# Side chain by side chain: a nanobody against a DUF5615 protein

The target was a DUF5615 domain-containing protein from Alphaproteobacteria: MRWLVDECVDAAIVEHLRAARHDVLDIADHAPGASDAAVVALASGQGRLLLTEDKDFGDLVFRQRKEVPGLVLLRIEPARRLAKWPRLAVAIERLGDRMLGRYTVVDETRIRSRPLGGMDRRP

The starting nanobody, numbered sequentially rather than by an antibody scheme, was: QLQLVESGGGLVQAGGSMRLSCAASGTIANLLMGWHRQAPGKQRELVAKILVDATKYDDSVKGRFTISRDNTKNTVYLQMNSLKVEDTAVYYCAAIEFGLPNREYWGQGTQVTVSS

Folding the sequences together gives this model.
């Protein structure tokens, strides 16, 4: 899958995604300090699932109906950082390409998914 | 294939200013654009890069050089101020298209010579 990983995301997640042969654009590496608008534009322009750990940014993208291919919010407490990759991996295994066009929220126990508003134009 | 053509190089006195341009044959809006330089006998090094609105500079040029882009003209610029003799190099425009693998595009380079 093709990912855009927000600057706030744990660097270990990028390493795990690449080891699993995902195409990852890492904001921390190539565009540190990029505005929220720039991050959204990259995700949309390059056809990438946007991964973030920032709830406020995730909710903003969702509420404002920003055109992203998909949005994934990883909500794992800092004390449980080692659970981050296993939980994301479960979401990838169970949903795969079904995360496209959706807002997917992954926490320690649940995976919740809802449509990004009004978007029927999927690749 | 994307073509990159640099212009604006030449001879300038130390303390002077110069602006380099890089014209692209296609859209650059979603590409990582950059300027690299290679001095005689040295390895090519990154000078500045820009992705959308985010910029990064080599420490040796911070505060003196500014990278910018005009997506409507598919052009990237490098404004070089307070030039030093050690800035003498061939300057290359580069574009990276992210993927598996990444695709890199390079211009032919433009000579910048800073005299004392």
């Amino acid at each position: 899958m093709r990912w855009l990983v927000d600057e706030c995301v744990d660097a270990a997640i990028v390493e795990h995604l690449r080891a699993a042969r995902h195409d990852v654009l890492d904001i921390a590496d190539h565009a540190p300090g990029a505005s929220d608008a720039a991050v959204v534009a990259l995700a949309s322009g390059q056809g990438r699932l946007l991964l973030t750990e920032d709830k406020d940014f995730g909710d903003l993208v969702f509420r404002q109906r920003k055109e992203v291919p998909g949005l994934v919010l990883l909500r794992i407490e800092p004390a449980r950082r080692l659970a981050k990759w296993p939980r994301l991996a479960v979401a990838i295994e169970r949903l795969g390409d079904r995360m496209l066009g959706r807002y997917t929220v992954v926490d320690e126990t649940r995976i919740r998914s809802r449509p990004l508003g009004g978007m029927d134009r999927r690749p | 294939q994307l073509q990159l053509v640099e212009s604006g190089g030449g001879l300038v006195q130390a303390g002077g200013s110069m602006r380099l341009s890089c014209a692209a044959s296609g859209t650059i809006a979603n590409l990582l654009m950059g300027w690299h330089r290679q001095a005689p006998g040295k390895q090519r090094e990154l000078v500045a890069k820009i992705l959308v609105d985010a910029t990064k500079y080599d420490d040796s040029v911070k505060g003196r050089f500014t990278i910018s882009r005009d997506n409507t003209k598919n052009t990237v610029y490098l404004q070089m101020n307070s030039l030093k003799v050690e800035d003498t190099a061939v300057y290359y425009c580069a574009a990276i298209e992210f993927g598996l693998p990444n695709r890199e595009y390079w211009g032919q380079g433009t000579q910048v010579t800073v005299s004392s």

All structures and binding effects here came from computation, not from measurement.

## CDR2 and its neighbouring loops

With L51M and G99A, the nanobody was predicted to hold the target far more weakly. In the parent, meaning the best design so far, Leu51 of CDR2 lay against the target's His30, Ala31 and Leu42, while Gly99 of CDR3 only grazed target Asp23. The mutant could not be placed reliably. Flexible methionine may have fitted less snugly than leucine, but alanine could also have strained CDR3.

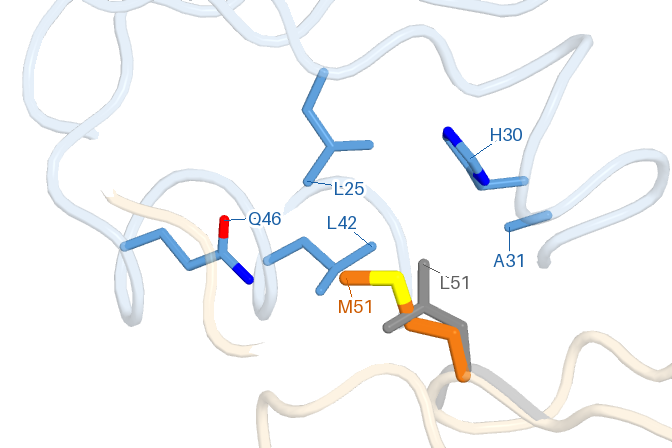
L51M overlaid on the parent's pose near target His30, Ala31 and Leu42, with the old side chain gray, the new one orange and target residues blue. Here and below, any dashes link polar atoms that lie close in one sampled model; the description keeps to bonds found in a majority of the models.

Making L51F and A54Y together was predicted to compromise binding severely. The parent's small Ala54 sat against target Ala31 and Ala34, sharing Ala31 with binder Leu51. Aromatic rings at both positions may have crowded this surface, although no dependable model of the complex emerged to show it.

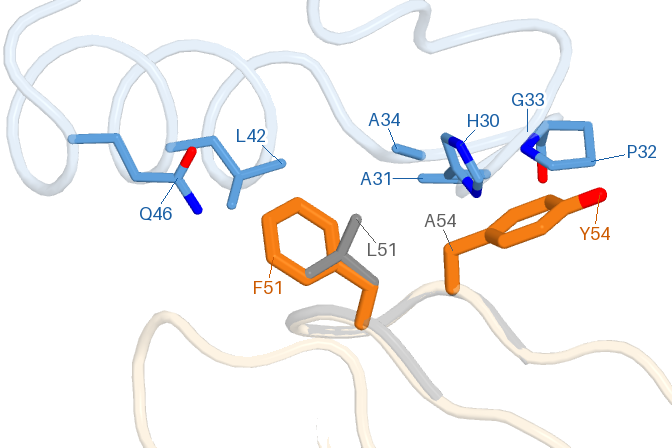
L51F and A54Y on the parent's pose, with target His30, Ala31, Ala34 and Leu42.

Where L51K and G99D were made, computed affinity fell steeply. The binding mode became uncertain, but either charge could have been costly: lysine replaced a leucine packed against largely nonpolar neighbours, and aspartate arrived where it might repel the target's Asp23.

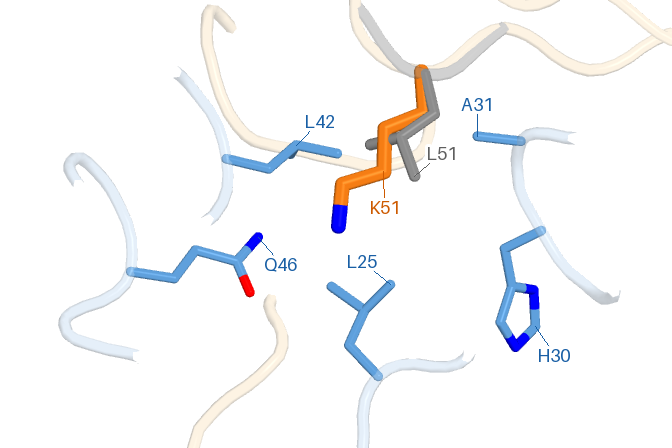
L51K on the parent's pose, beside target His30, Ala31 and Leu42.

Adopting D53L and L100D was expected to loosen the hold on the target greatly. The binder's Asp53 had hydrogen-bonded to target Ser35, which a leucine side chain cannot do. Its Leu100 had rested on target Asp23, where another aspartate would bring like charges together. With no trustworthy structure for the mutant, either explanation remained possible.

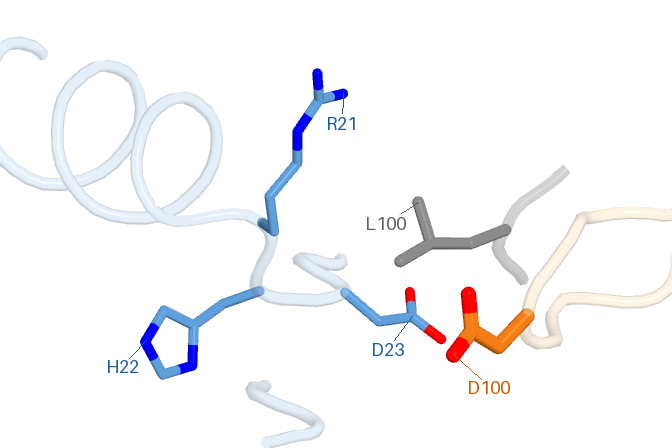
L100D on the parent's pose, near target Arg21, His22 and Asp23.

With N30S and A54Y introduced, binding was predicted to suffer. Asn30 in CDR1 had touched target Gly45 and Gln46, with a backbone hydrogen bond to the latter. Serine may have covered less of that helix, and tyrosine may have been too large to replace the binder's Ala54. The new contacts were unresolved.

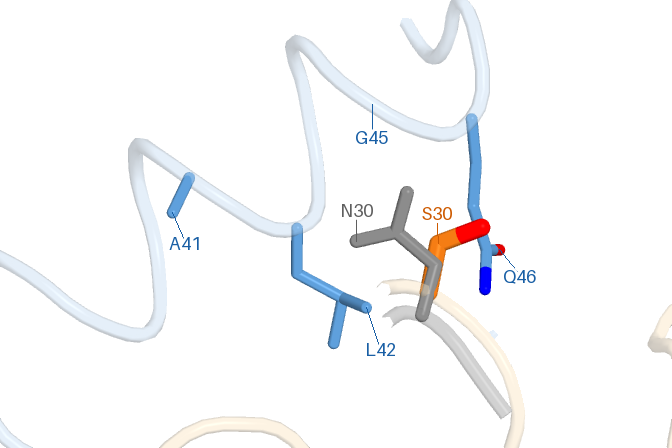
N30S beside target Leu42, Gly45 and Gln46.

With L32Y and L51M, predicted affinity dropped sharply. The parent's Leu32, in CDR1, and Leu51 both leaned on target His30, so changing them together may have disrupted the packing around its ring. No clear binding mode survived. Both mutants carrying L51M fared badly, but neither tested it alone.

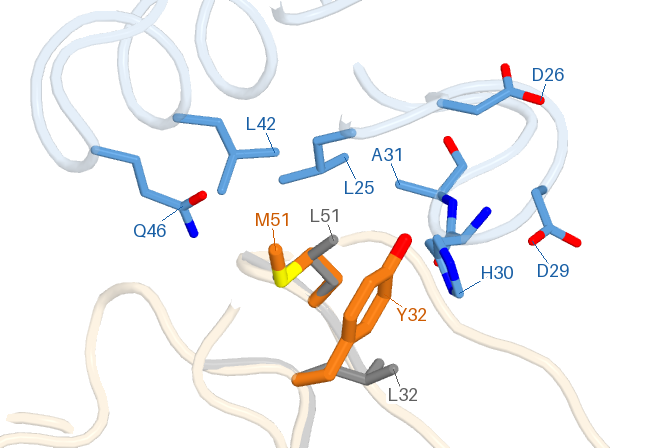
L32Y and L51M on the parent's pose, around target Asp29, His30 and Leu42.

A nanobody carrying V52I and K56R was modelled to grip the target more weakly. The parent's Val52 had nestled against target Ala38 and Leu42, whereas its Lys56 had no lasting contact. Isoleucine's extra carbon may have been unwelcome, but the mutant's position was uncertain, and the contacts did not explain the cost of such conservative changes.

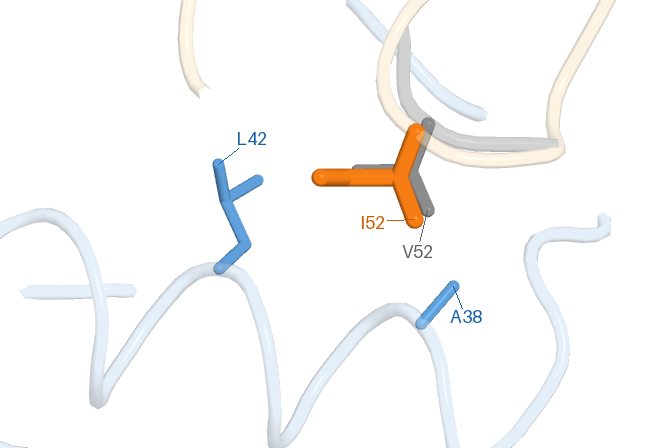
V52I next to target Ala38 and Leu42.

## CDR1 and the helix around target Leu42

Making N30L alone was predicted to improve binding greatly. The binder's new Leu30 kept the backbone hydrogen bond to target Gln46, while its packing shifted from target Gly45 and Gln46 to Leu42 and Gly45. A nonpolar side chain likely suited Leu42 better than a polar amide, extending the hydrophobic patch formed by the binder's Leu51 and Val52. Because a backbone bond needs no particular side chain, it could survive the swap. This mutant became the parent.

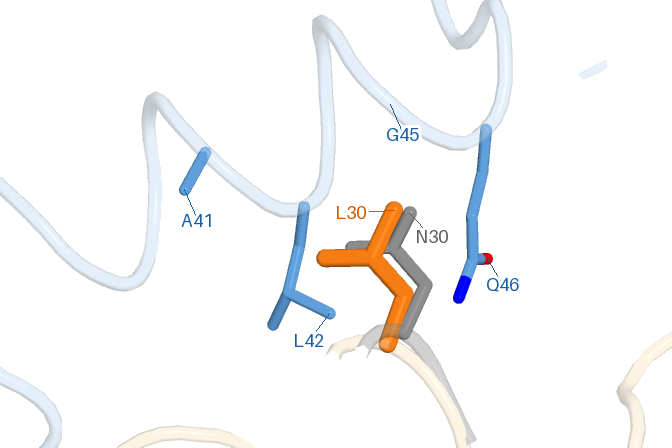
N30L with target Ala41, Leu42, Gly45 and Gln46.

## The tip of CDR2

Where A54L was added to the new parent, computed affinity plunged. The binder's Ala54 had fitted against Ala31 and Ala34 in a target loop, and with leucine no reliable complex could be modelled. Since both side chains are nonpolar and nothing else changed, size was the likely problem, consistent with the earlier tyrosine mutants.

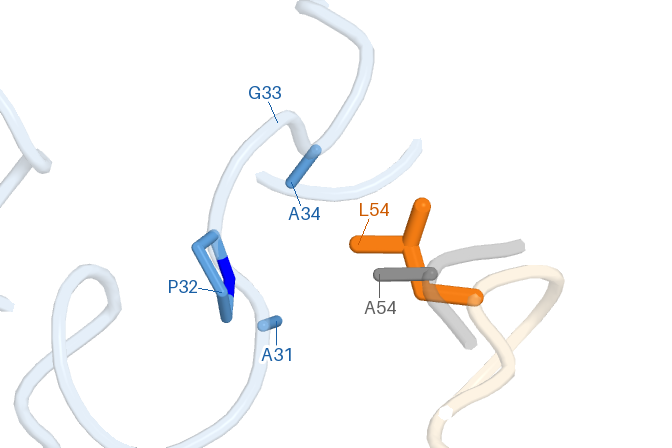
A54L beside target Ala31, Pro32, Gly33 and Ala34.

With V52F, the target was predicted to be held far less tightly. The binder's compact valine had met target Ala38 and Leu42, but the phenylalanine mutant found no convincing placement. Together with the earlier isoleucine mutant, this suggested little spare room against the helix.

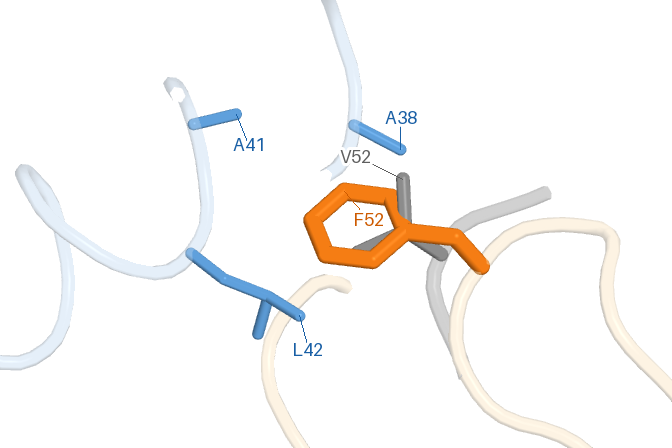
V52F near target Ala38, Ala41 and Leu42.

Introducing A54W and F98R was expected to damage binding badly. Tryptophan put still more bulk at binder position 54. In CDR3, arginine brought a charge to where Phe98 had covered target Leu25 and His30, with target Arg48 nearby. Both were plausible liabilities, though the mutant's contacts could not be established.

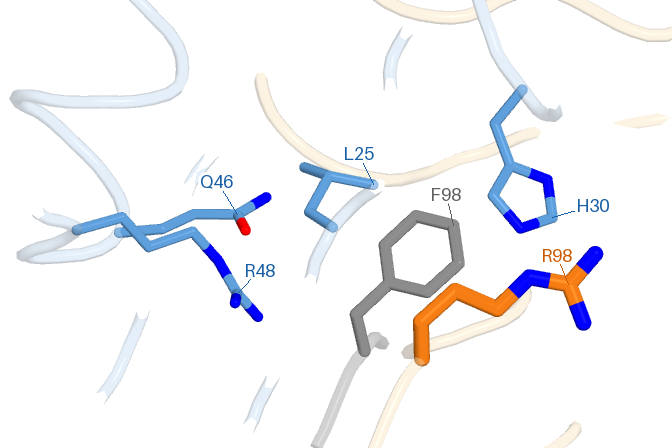
F98R on the parent's pose, among target Leu25, His30, Gln46 and Arg48.

With L32Q and D53Y, modelled affinity slid a long way. Glutamine made the binder's contact with target His30 more polar, and tyrosine replaced the short aspartate that had bonded to target Ser35. Tyrosine can form hydrogen bonds too, but its hydroxyl may have reached too far. The predicted arrangement was too uncertain to tell.

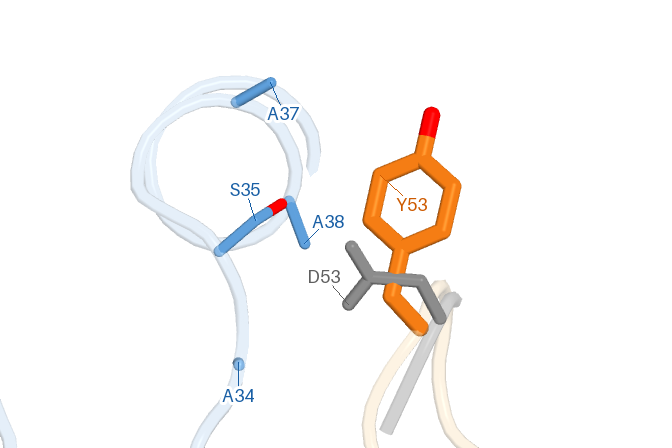
D53Y on the parent's pose, near target Ala34, Ser35 and Ala38.

## CDR3 alongside CDR1

Adopting L32D and L100V was expected to weaken the hold on the target. Here the new contacts could be read: the binder's Val100 still lay against target Asp23, but its Asp32 only brushed target His30, where leucine had packed. That pointed to lost nonpolar contact at position 32, without ruling out a cost from the shorter valine.

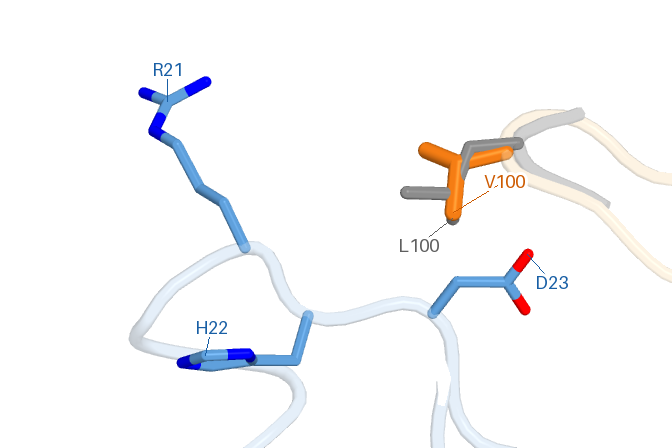
L100V beside target Arg21, His22 and Asp23.

When D53Y and L100Y were made, predicted binding was much poorer. The binder again lost the aspartate that bonded to target Ser35, while a broad ring replaced its leucine against target Asp23. The mutant had no well-defined placement, and the two effects could not be separated.

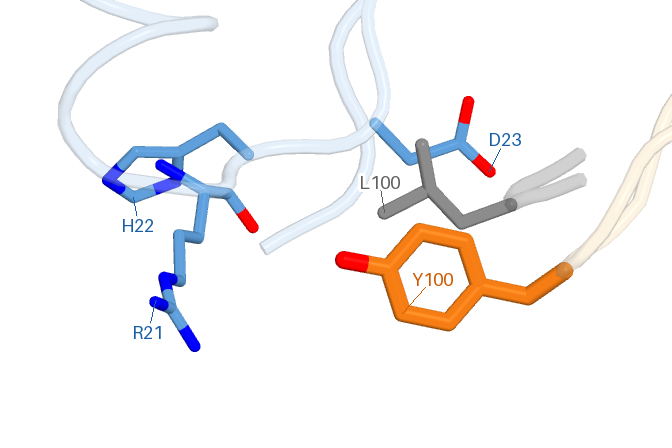
L100Y on the parent's pose, with target Arg21, His22 and Asp23.

Where L30I and F98Y were combined, predicted affinity fell heavily. Isoleucine branches closer to the backbone than leucine and may have met target Leu42 and Gly45 less well. Tyrosine added a hydroxyl to the ring that had lain on target Leu25 and His30, perhaps without a bonding partner. No reliable structure settled why such small changes cost so much.

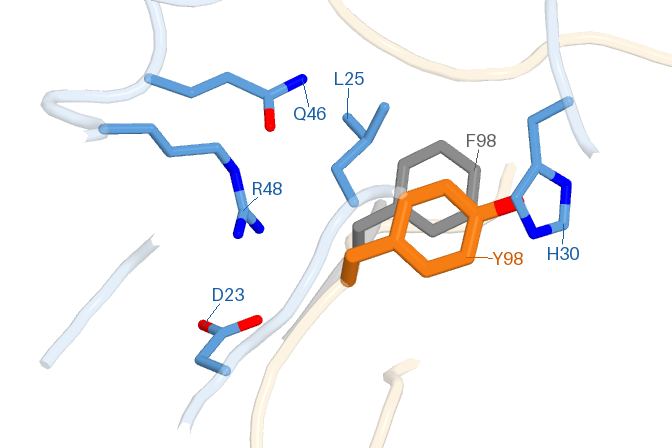
F98Y among target Asp23, Leu25, His30 and Arg48.

With L30S and G99E, the computed grip on the target was far weaker. Serine gave up the binder leucine that reached target Leu42, and glutamate put a negative charge where glycine had skimmed target Asp23. The complex was poorly defined, but the result echoed earlier losses involving serine at binder position 30 or an acid at 99.

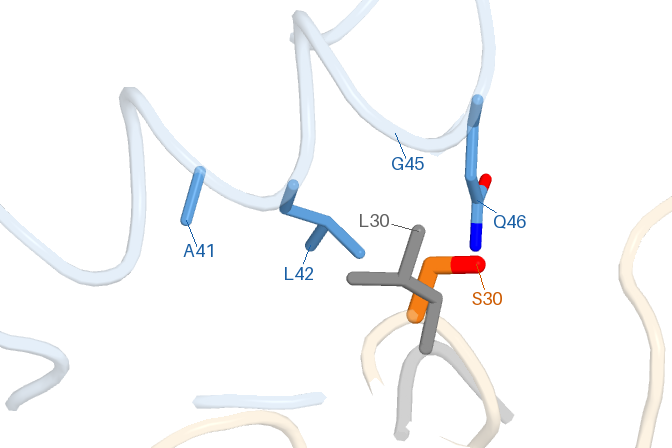
L30S beside target Leu42, Gly45 and Gln46.

Making L32I and F98I was expected to improve binding. The binder's Ile32 still rested on target His30, and its Ile98 kept phenylalanine's contacts with target Leu25 and His30 while gaining a backbone hydrogen bond to target Arg48. A smaller nonpolar side chain may have let CDR3 settle closer, though neither mutation was tested alone. Both joined N30L in the new parent.

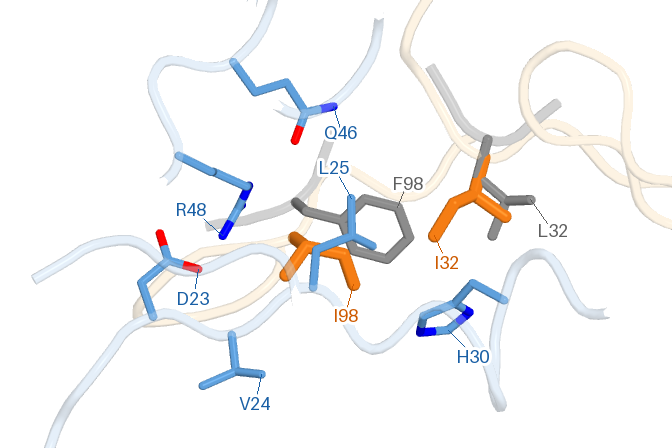
L32I and F98I with target Leu25, His30, Gln46 and Arg48.

## Around target Asp29 and His30

Where K49N and L51K were made in that parent, predicted affinity sank sharply. The binder's Lys49 had hydrogen-bonded to target His30 and to the backbone of target Asp29, a reach that the shorter asparagine might not match. Lysine at binder position 51 again put a charge in place of leucine's packing on target His30, Ala31 and Leu42. The mutant could not be positioned with confidence, and the parent was kept.

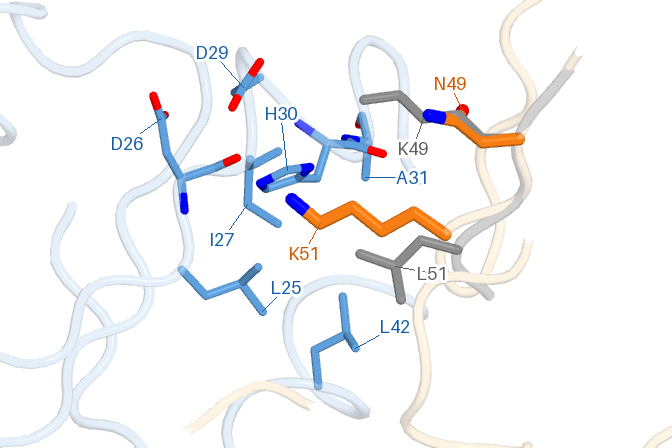
K49N and L51K on the parent's pose, near target Asp29, His30, Ala31 and Leu42.

## The whole interface

The best design overall carried N30L, L32I and F98I. Its interface was modelled with confidence, and it was predicted to bind far better than the starting nanobody.

Its sequence was: QLQLVESGGGLVQAGGSMRLSCAASGTIALLIMGWHRQAPGKQRELVAKILVDATKYDDSVKGRFTISRDNTKNTVYLQMNSLKVEDTAVYYCAAIEIGLPNREYWGQGTQVTVSS

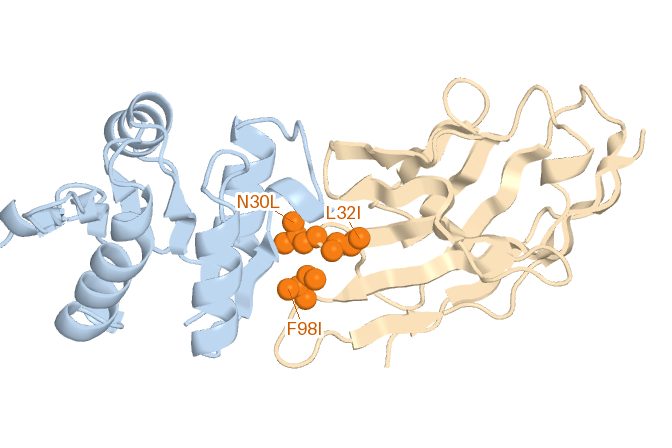
The whole final complex, with the target pale blue, the binder pale orange and side chains that differ from the start as orange spheres.

The predictions favored branched, nonpolar side chains gathered around the target's His30 and Leu42. Leucine at binder position 30 had the clearest support, joining the binder's Leu51 and Val52 on target Leu42. Isoleucines at binder positions 32 and 98 were favored as a pair, covering target His30 and Leu25 between them.

Around that core, the preferred binder kept Lys49 for hydrogen bonds to target Asp29 and His30, Asp53 for target Ser35, a small Ala54 against the target loop, and Gly99 and Leu100 beside target Asp23.

The clearest thing to avoid was extra bulk at binder positions 52 and 54, where single mutations caused large predicted losses. Paired mutations also argued, less directly, against replacing the binder's Leu51, putting polar groups into its nonpolar contacts, or bringing acids near target Asp23. In these models, a hydrophobic side chain appeared to help only where its size and shape matched the space available.